Mutating a minibinder against a DUF559 domain-containing protein

The target was a DUF559 domain-containing protein from unclassified Eubacteriales.

Target sequence: MFYLEARELARKLRKEQTKSEKVFWEIVRGRKFCNLKFFRQHLIKIEYYGQERYFIADFYCEEKKIVIEIDGSIHDKTKEYDKLRDHLITTLGIKVIRIKNEELTAKEKLINTISQKLDVPLSFREGLGVSPR

Starting binder sequence: SFLRERLAEFKESLRRIARRSGALRFFEKLSEERGQNAQELIAKHGDDSDDDDKLYAILDAIENQFDAAFNDHLRRLQ

Predicted structure:
């Protein structure tokens, strides 16, 4: 997608979050998770065959260079497209982490899953109430 | 900075459209006139807010003003 198309889609997606996306966002927004800043429906610029294109990440953390994708998001649904997108994103030094809808069933389990996948200890007081180890 | 980087991408996208539409001179003038106001809004409200809704509200206010003026000009070229 080009910038203006991606912007309009991202605006819509921020208004029409899925249940799973709302659960994740409530955990991480406002630096509540390990004092890390996340953006939602974040535009990522990639160069593909000499042309600039934009992908919309469900969530993005610049400080860790990590994209979070919630399985079941409606805006990138083919395995081949996902594989190409993930490859292009990783060429920017950004890690792509997928969280399945099944992993979003319990807040405490999700917090542990996020911490493990991001390699961030839960020892920080982020409003989570859990100290790992 | 989030706001400054996003505004730069937005301006570049509009510049490409203006070039194809024969409106590049208008776009450069618009960018000068509105750029100071955009920088003042970013400086006043901050580019590092932890409030995501606030950041997007500021960005939307800036970009919508550019969109309105630019699209009005394109209509006049018809």
């Amino acid at each position: 997608m080009f910038y203006l198309e991606a912007r309009e889609l991202a605006r819509k997606l921020r208004k029409e979050q899925t249940k799973s996306e709302k659960v994740f966002w409530e955990i991480v927004r406002g630096r509540k998770f390990c004092n890390l800043k996340f953006f939602r429906q974040h535009l990522i610029k990639i160069e593909y065959y000499g042309q600039e294109r934009y992908f919309i990440a469900d969530f993005y953390c610049e400080e860790k260079k990590i994209v979070i994708e919630i399985d079941g998001s409606i805006h990138d649904k083919t395995k081949e497209y996902d594989k190409l997108r993930d490859h292009l994103i990783t060429t920017l030094g950004i890690k792509v982490i997928r969280i399945k809808n099944e992993e979003l069933t319990a807040k405490e389990k999700l917090i542990n899953t996020i911490s493990q996948k991001l390699d961030v200890p839960l020892s920080f007081r982020e409003g989570l109430g859990v100290s790992p180890r | 900075s989030f706001l400054r980087e996003r505004l730069a991408e937005f301006k570049e996208s509009l510049r490409r459209i203006a070039r194809r539409s024969g409106a590049l001179r208008f776009f450069e003038k618009l960018s000068e006139e509105r750029g100071q106001n955009a920088q003042e809004l970013i400086a006043k409200h901050g580019d590092d807010s932890d409030d995501d809704d606030k950041l997007y509200a500021i960005l939307d206010a800036i970009e919508n003003q550019f969109d309105a003026a630019f699209n009005d000009h394109l209509r006049r070229l018809q």

All structures and outcomes below were predicted by computation, and none was measured in an experiment.

The starting binder served as the template for the first mutant, which changed E to I at position 63 in the binder's third helix. This was predicted to weaken binding. E63 had hydrogen-bonded to the target's Y3 and formed salt bridges with its R7 and R11, whereas isoleucine only rested against R7. A hydrocarbon side chain can neither accept a hydrogen bond nor balance the arginines' charge, which probably explained the decline. The template was kept.

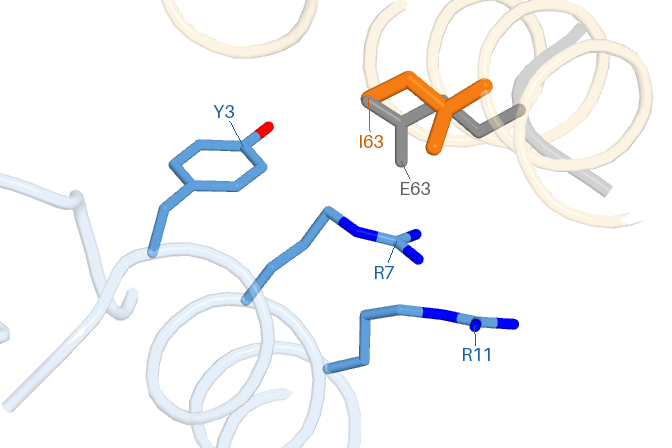
E to I at position 63, with the old side chain in gray, the new one in orange and target residues Y3, R7 and R11 in blue. Here and below, any dashes link polar atoms that lie close in one sampled model; the description keeps to bonds found in a majority of the models.

With D to S at position 50, in the loop before the binder's third helix, predicted affinity decreased. The aspartate had lain against the target's R31 and formed a salt bridge with it. The neutral serine only grazed target G30 and K37. Binder D52 gained a salt bridge with K37, but this apparently did not make up for the lost pairing.

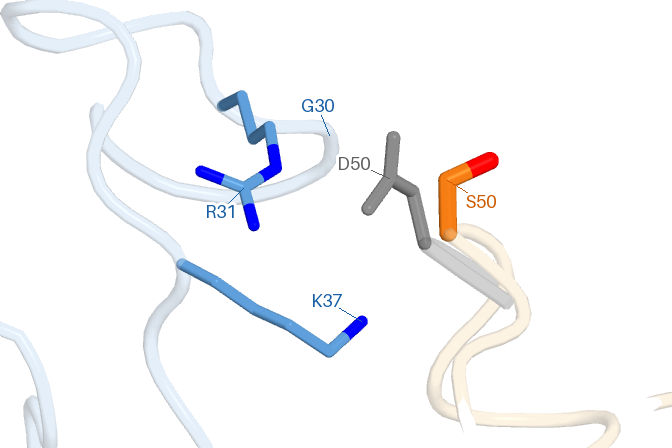
D to S at position 50, with target G30, R31 and K37.

The next mutant combined S to R at position 49 with L to H at position 55, and it scored below the template. The backbone of binder S49 had hydrogen-bonded to target K37; R49 lost that bond and made only glancing contact with target R31. Position 55 remained at the edge of target K37 and F39. Adding positive charge beside basic residues may have hurt, although neither mutation was tried alone.

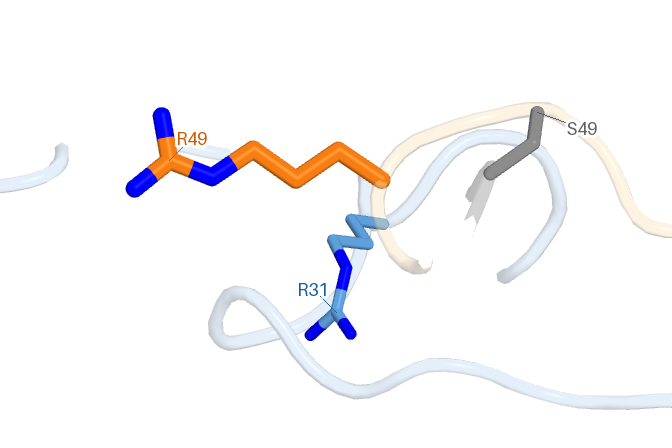
S to R at position 49 near target R31, with the old binder laid onto the new pose.

Changing D to I at position 50 was predicted to weaken binding greatly. The mutant could not be placed reliably on the target, so its contacts were unknown. Like serine, isoleucine removed the charge that had paired with target R31, and the two results suggested that this loop needed its acid. A branched, hydrophobic side chain may have suited the polar surroundings even less.

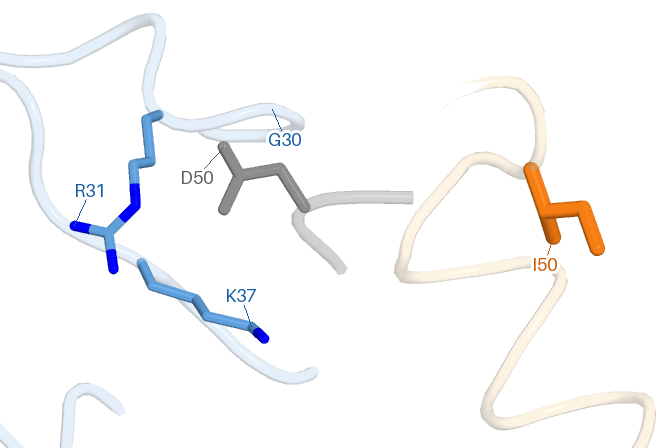
D to I at position 50, laid onto the earlier design's pose, with target G30, R31 and K37.

Three mutations came together next: F to Y at position 10 and S to M at position 13, both in the binder's first helix, and D to H at position 67 in its third. The combination was predicted to destabilize the complex. F10 had packed against target Y3 and L4, while the tyrosine touched Y3 and R7. Position 13 stayed against Y3. H67 gave up the aspartate's salt bridge with target R7 and instead hydrogen-bonded to target E8. Losing that ion pair was a plausible cost, but the three effects could not be separated.

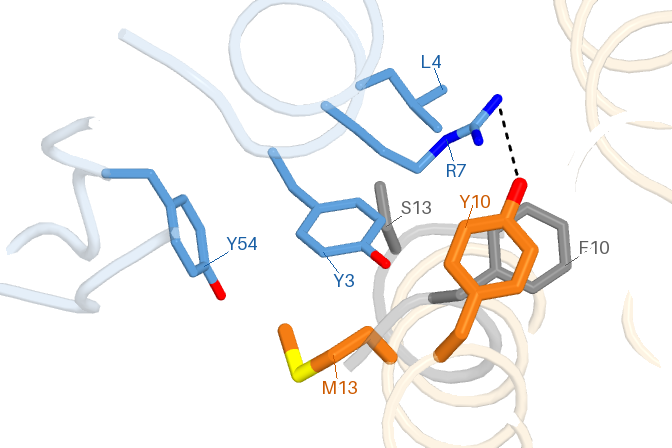
F to Y at position 10 and S to M at position 13, with target Y3, L4, R7 and Y54.

A mutant carrying D to Y at position 53, L to Y at position 55 and Y to G at position 56 scored far below the template. No dependable model of the complex emerged. In the template, D53 had formed a salt bridge with target R40, Y56 had leaned on target R14, and L55 had hardly reached the target. The mutations removed an acid and a packing ring, and glycine also tends to loosen a helix, so any of several causes could have been responsible.

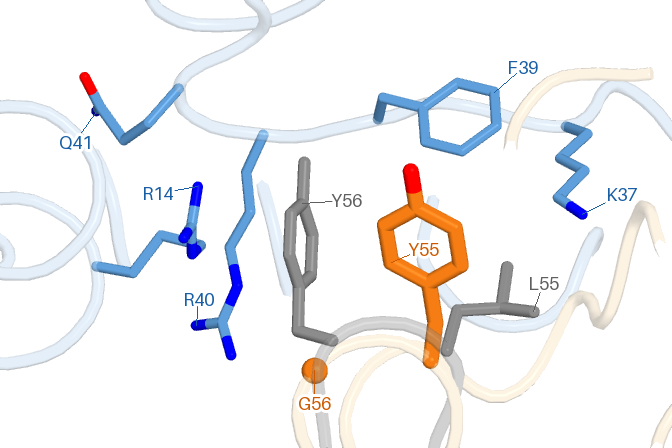
Y to G at position 56 and L to Y at position 55, laid onto the earlier design's pose, with target R14, K37, F39 and R40.

Predicted affinity fell sharply when D to W at position 52 was paired with D to A at position 67. Binder D52 had touched target W25 and formed a salt bridge with R40, and binder D67 had paired with target R7. The mutant's position on the target was uncertain. Tryptophan may have been too bulky, or removing acids from both ends of the helix's contact face may have cost too much attraction.

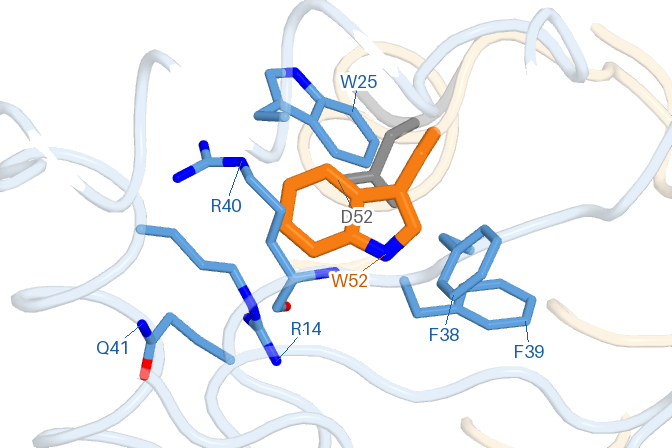
D to W at position 52, with target R14, W25, F39 and R40.

The mutation E to L at position 63 was predicted to destabilize the complex severely, leaving no trustworthy binding geometry. Leucine, like isoleucine, could not reproduce the glutamate's polar interactions with target Y3, R7 and R11. The contacts did not explain why it fared worse than its isomer.

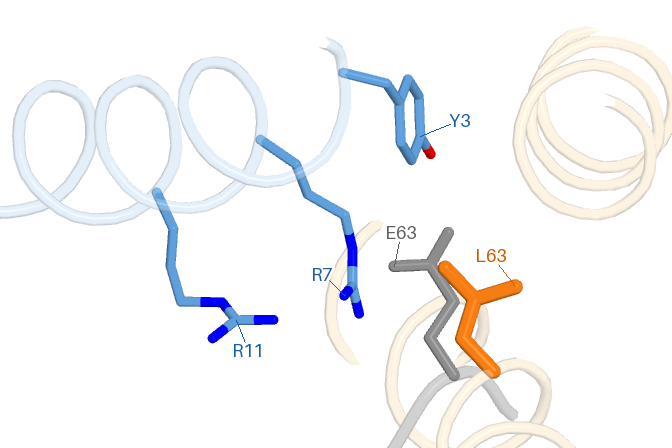
E to L at position 63, with target Y3, R7 and R11.

Another mutant changed R to Q at position 16, D to K at position 53 and D to F at position 60. Its predicted affinity decreased steeply, and its placement was unresolved. The original residues had formed salt bridges with the target's E52, R40 and R11, respectively. None of the replacements could do the same, and lysine might have been repelled by R40, though no one mutation could be blamed.

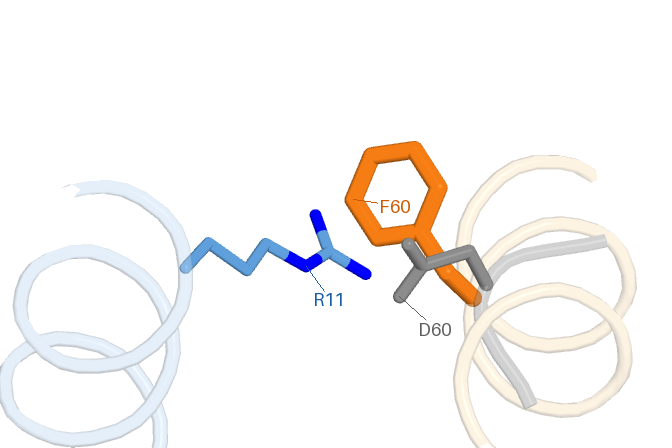
D to F at position 60, laid onto the earlier design's pose, with target R11.

On its own, D to A at position 60 was predicted to weaken binding. The aspartate's salt bridge with target R11 gave way to a faint touch from the alanine. Binder R6 picked up a hydrogen bond to the backbone of target L43, but the overall result suggested that position 60 needed more charge or reach than a methyl group offered.

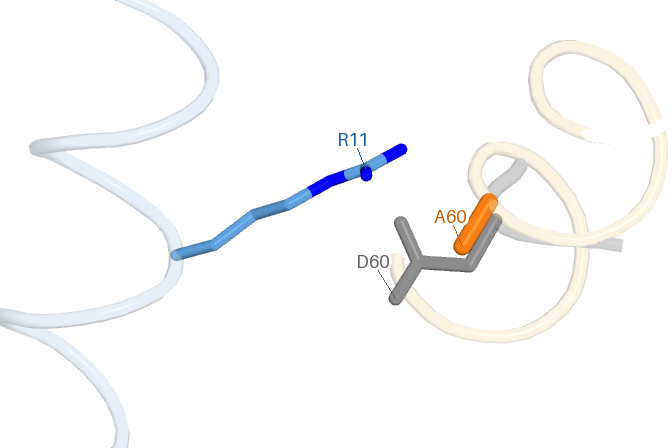
D to A at position 60, with target R11.

Combining F to M at position 2, S to A at position 49 and E to Q at position 63 gave a mutant that scored far below the template and had no convincing docked structure. Binder F2 had packed against target F39 and H42, and S49 had bonded to target K37 through its backbone, which alanine could in principle still do. Glutamine kept the shape of E63 without its charge. That fitted the earlier results at position 63, although the other mutations may have contributed.

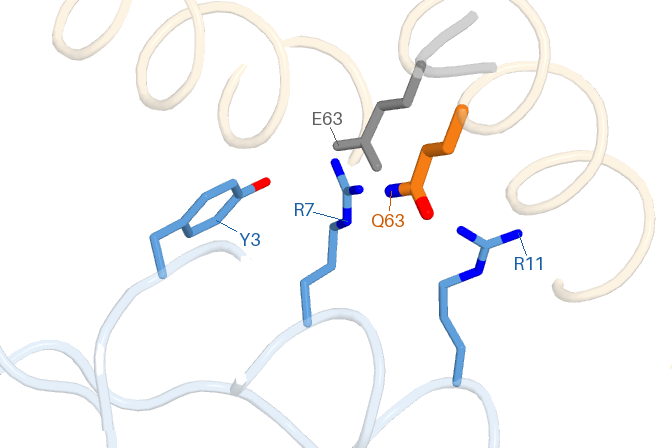
E to Q at position 63, with target Y3, R7 and R11.

After Y to F at position 56, predicted affinity decreased. Both rings packed against target R14, so the contacts offered no clear explanation. The only chemical difference was the tyrosine's hydroxyl, which may have suited this arginine-rich surface better than a bare ring.

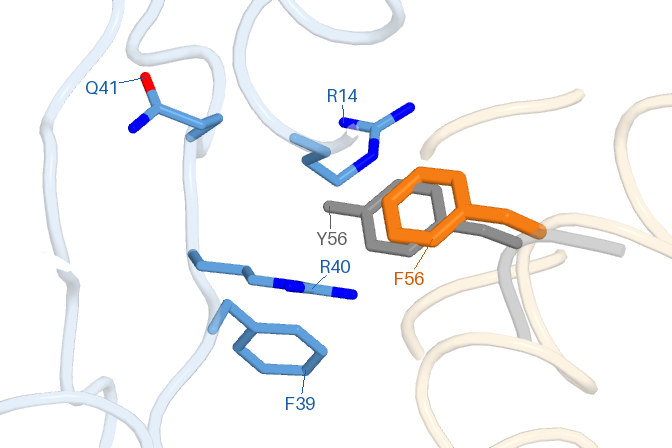
Y to F at position 56, with target R14, F39, R40 and Q41.

Substituting E to K at position 63 was predicted to weaken binding drastically, and the binder found no credible position on the target. The mutation put a positive charge where glutamate had paired with target R7 and R11, presumably turning attraction into repulsion.

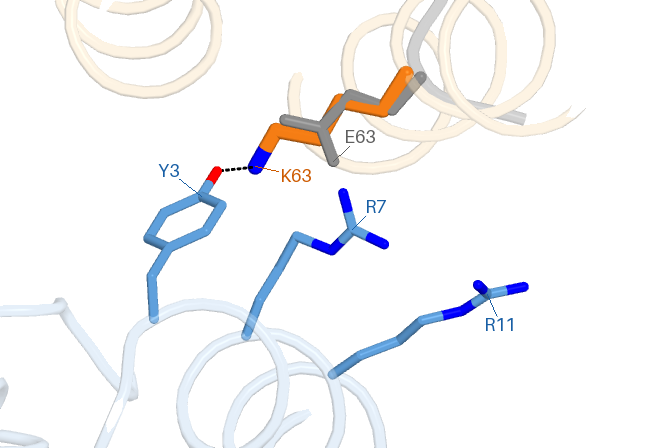
E to K at position 63, with target Y3, R7 and R11.

With R to K at position 16, in the binder's first helix, predicted affinity was essentially unchanged. Lysine preserved the salt bridge with target E52, suggesting that either positive side chain could serve there. The starting binder remained the template.

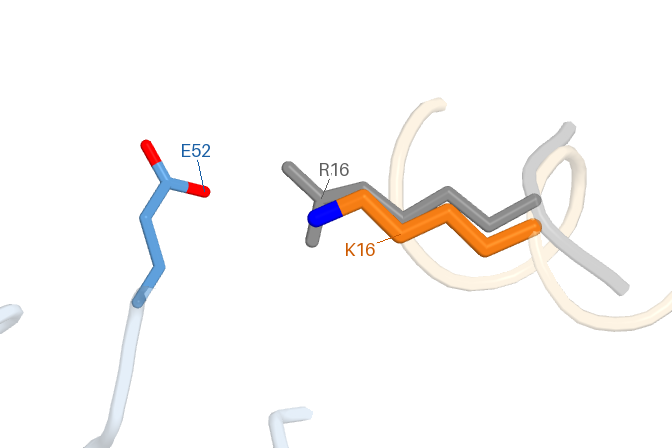
R to K at position 16, with target E52.

The mutation F to L at position 10 was predicted to strengthen binding. Phenylalanine had packed against target Y3 and L4, and leucine touched only Y3. Nearby contacts rearranged: binder S13 gained a hydrogen bond to target Y54, and binder E12 took over from E9 both a salt bridge with target K45 and an unfavorable closeness to target E52. The smaller side chain may have let the first helix settle more comfortably. This mutant became the template.

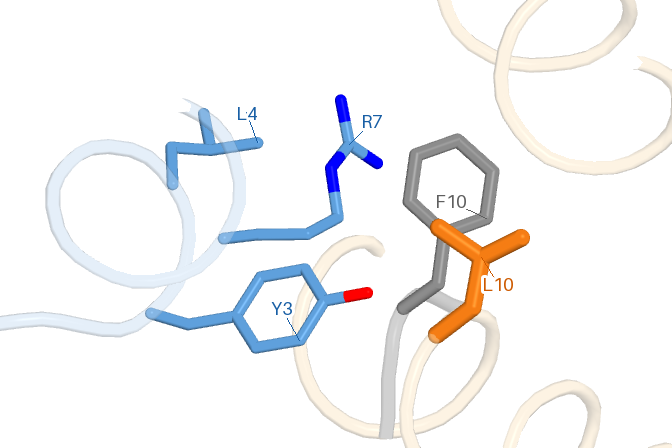
F to L at position 10, with target Y3, L4 and R7.

A mutant with E to R at position 12 and S to A at position 13 scored above the new template. R12 lost the glutamate's salt bridge with target K45 and now lay near it as a like charge, but the repulsion with target E52 was gone. A13 still packed against target Y3, without the serine's hydrogen bond to Y54. Meanwhile binder E9 regained its salt bridge with K45, and binder R6 bonded to the backbone of target L43. These shifts, or alanine's preference for helices, may have outweighed the losses. Both mutations were carried forward, their separate effects unknown.

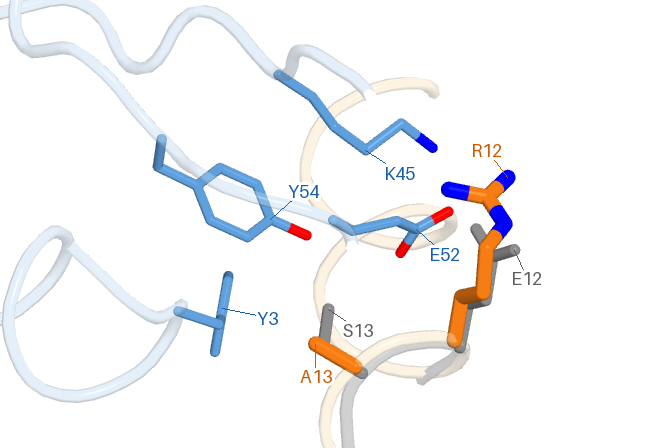
E to R at position 12 and S to A at position 13, with target Y3, K45, E52 and Y54.

Together, E to D at position 9, D to A at position 52 and D to E at position 60 were predicted to stabilize the complex. D9 kept the salt bridge with target K45 and the hydrogen bond to Y54, stayed near the like charge of E52, and traded packing on K45 for packing on Y3. In this template, binder D52 had touched target W25, bonded to the backbone of G30 and paired with K37; alanine instead packed against target F39. E60 still lay against target R11 but lacked the aspartate's salt bridges with R11 and R14.

Binder R6, R12 and A13 also gained packing against target Y3, E52 and L4, respectively. A closer fit may therefore have compensated for the lost ion pairs, though no single mutation could be credited. All three were kept.

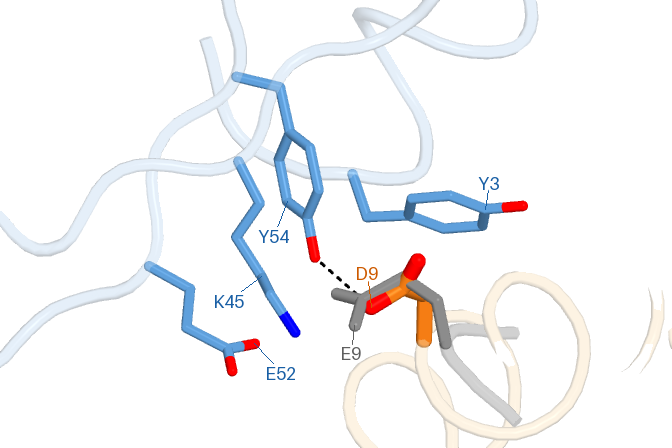
E to D at position 9, with target Y3, K45, E52 and Y54.

That mutant was the best design overall. It carried D9, L10, R12, A13, A52 and E60, scored far above the starting binder, and had a confidently predicted interface.

Final binder sequence: SFLRERLADLKRALRRIARRSGALRFFEKLSEERGQNAQELIAKHGDDSDDADKLYAILEAIENQFDAAFNDHLRRLQ

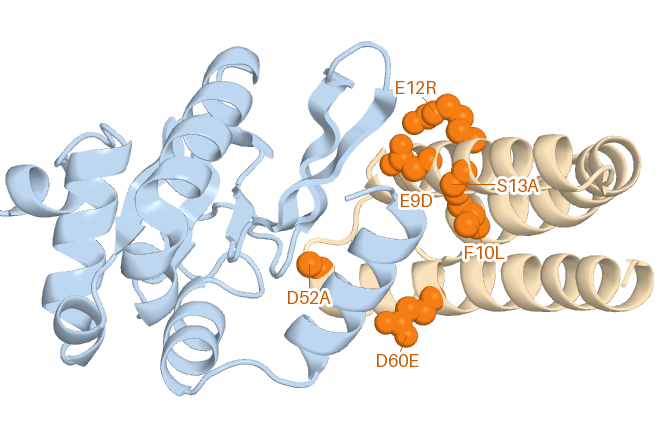
The final complex, with the target in pale blue, the binder in pale orange and the side chains that differ from the start as orange spheres.

The predictions favored a binder that met the target's arginines with acids. The clearest cases were E63, facing target Y3, R7 and R11, and D50, facing target R31. Position 60 did well with aspartate or glutamate beside target R11, and less well with alanine. Binder D53 paired with target R29 and R40, and D67 with target R7, although both were mutated only in combinations. Tyrosine was preferred over phenylalanine at position 56; in the final model it packed against target R14, F39 and R40 and hydrogen-bonded to the backbone of R40.

Along the binder's first helix, the models favored compact side chains against target Y3: leucine at position 10 and, as part of combinations, alanine at 13 and aspartate at 9. The acid at position 9 met target K45 and Y54, while R12 ended up in a salt bridge with target E52. Binder F2 and A52 supplied nonpolar contact with target F39, so not every starting acid was needed. The predictions argued against hydrophobic or positive residues at position 63, against removing the charge at position 50 and, less certainly, against large aromatic replacements at positions 52, 53 and 60.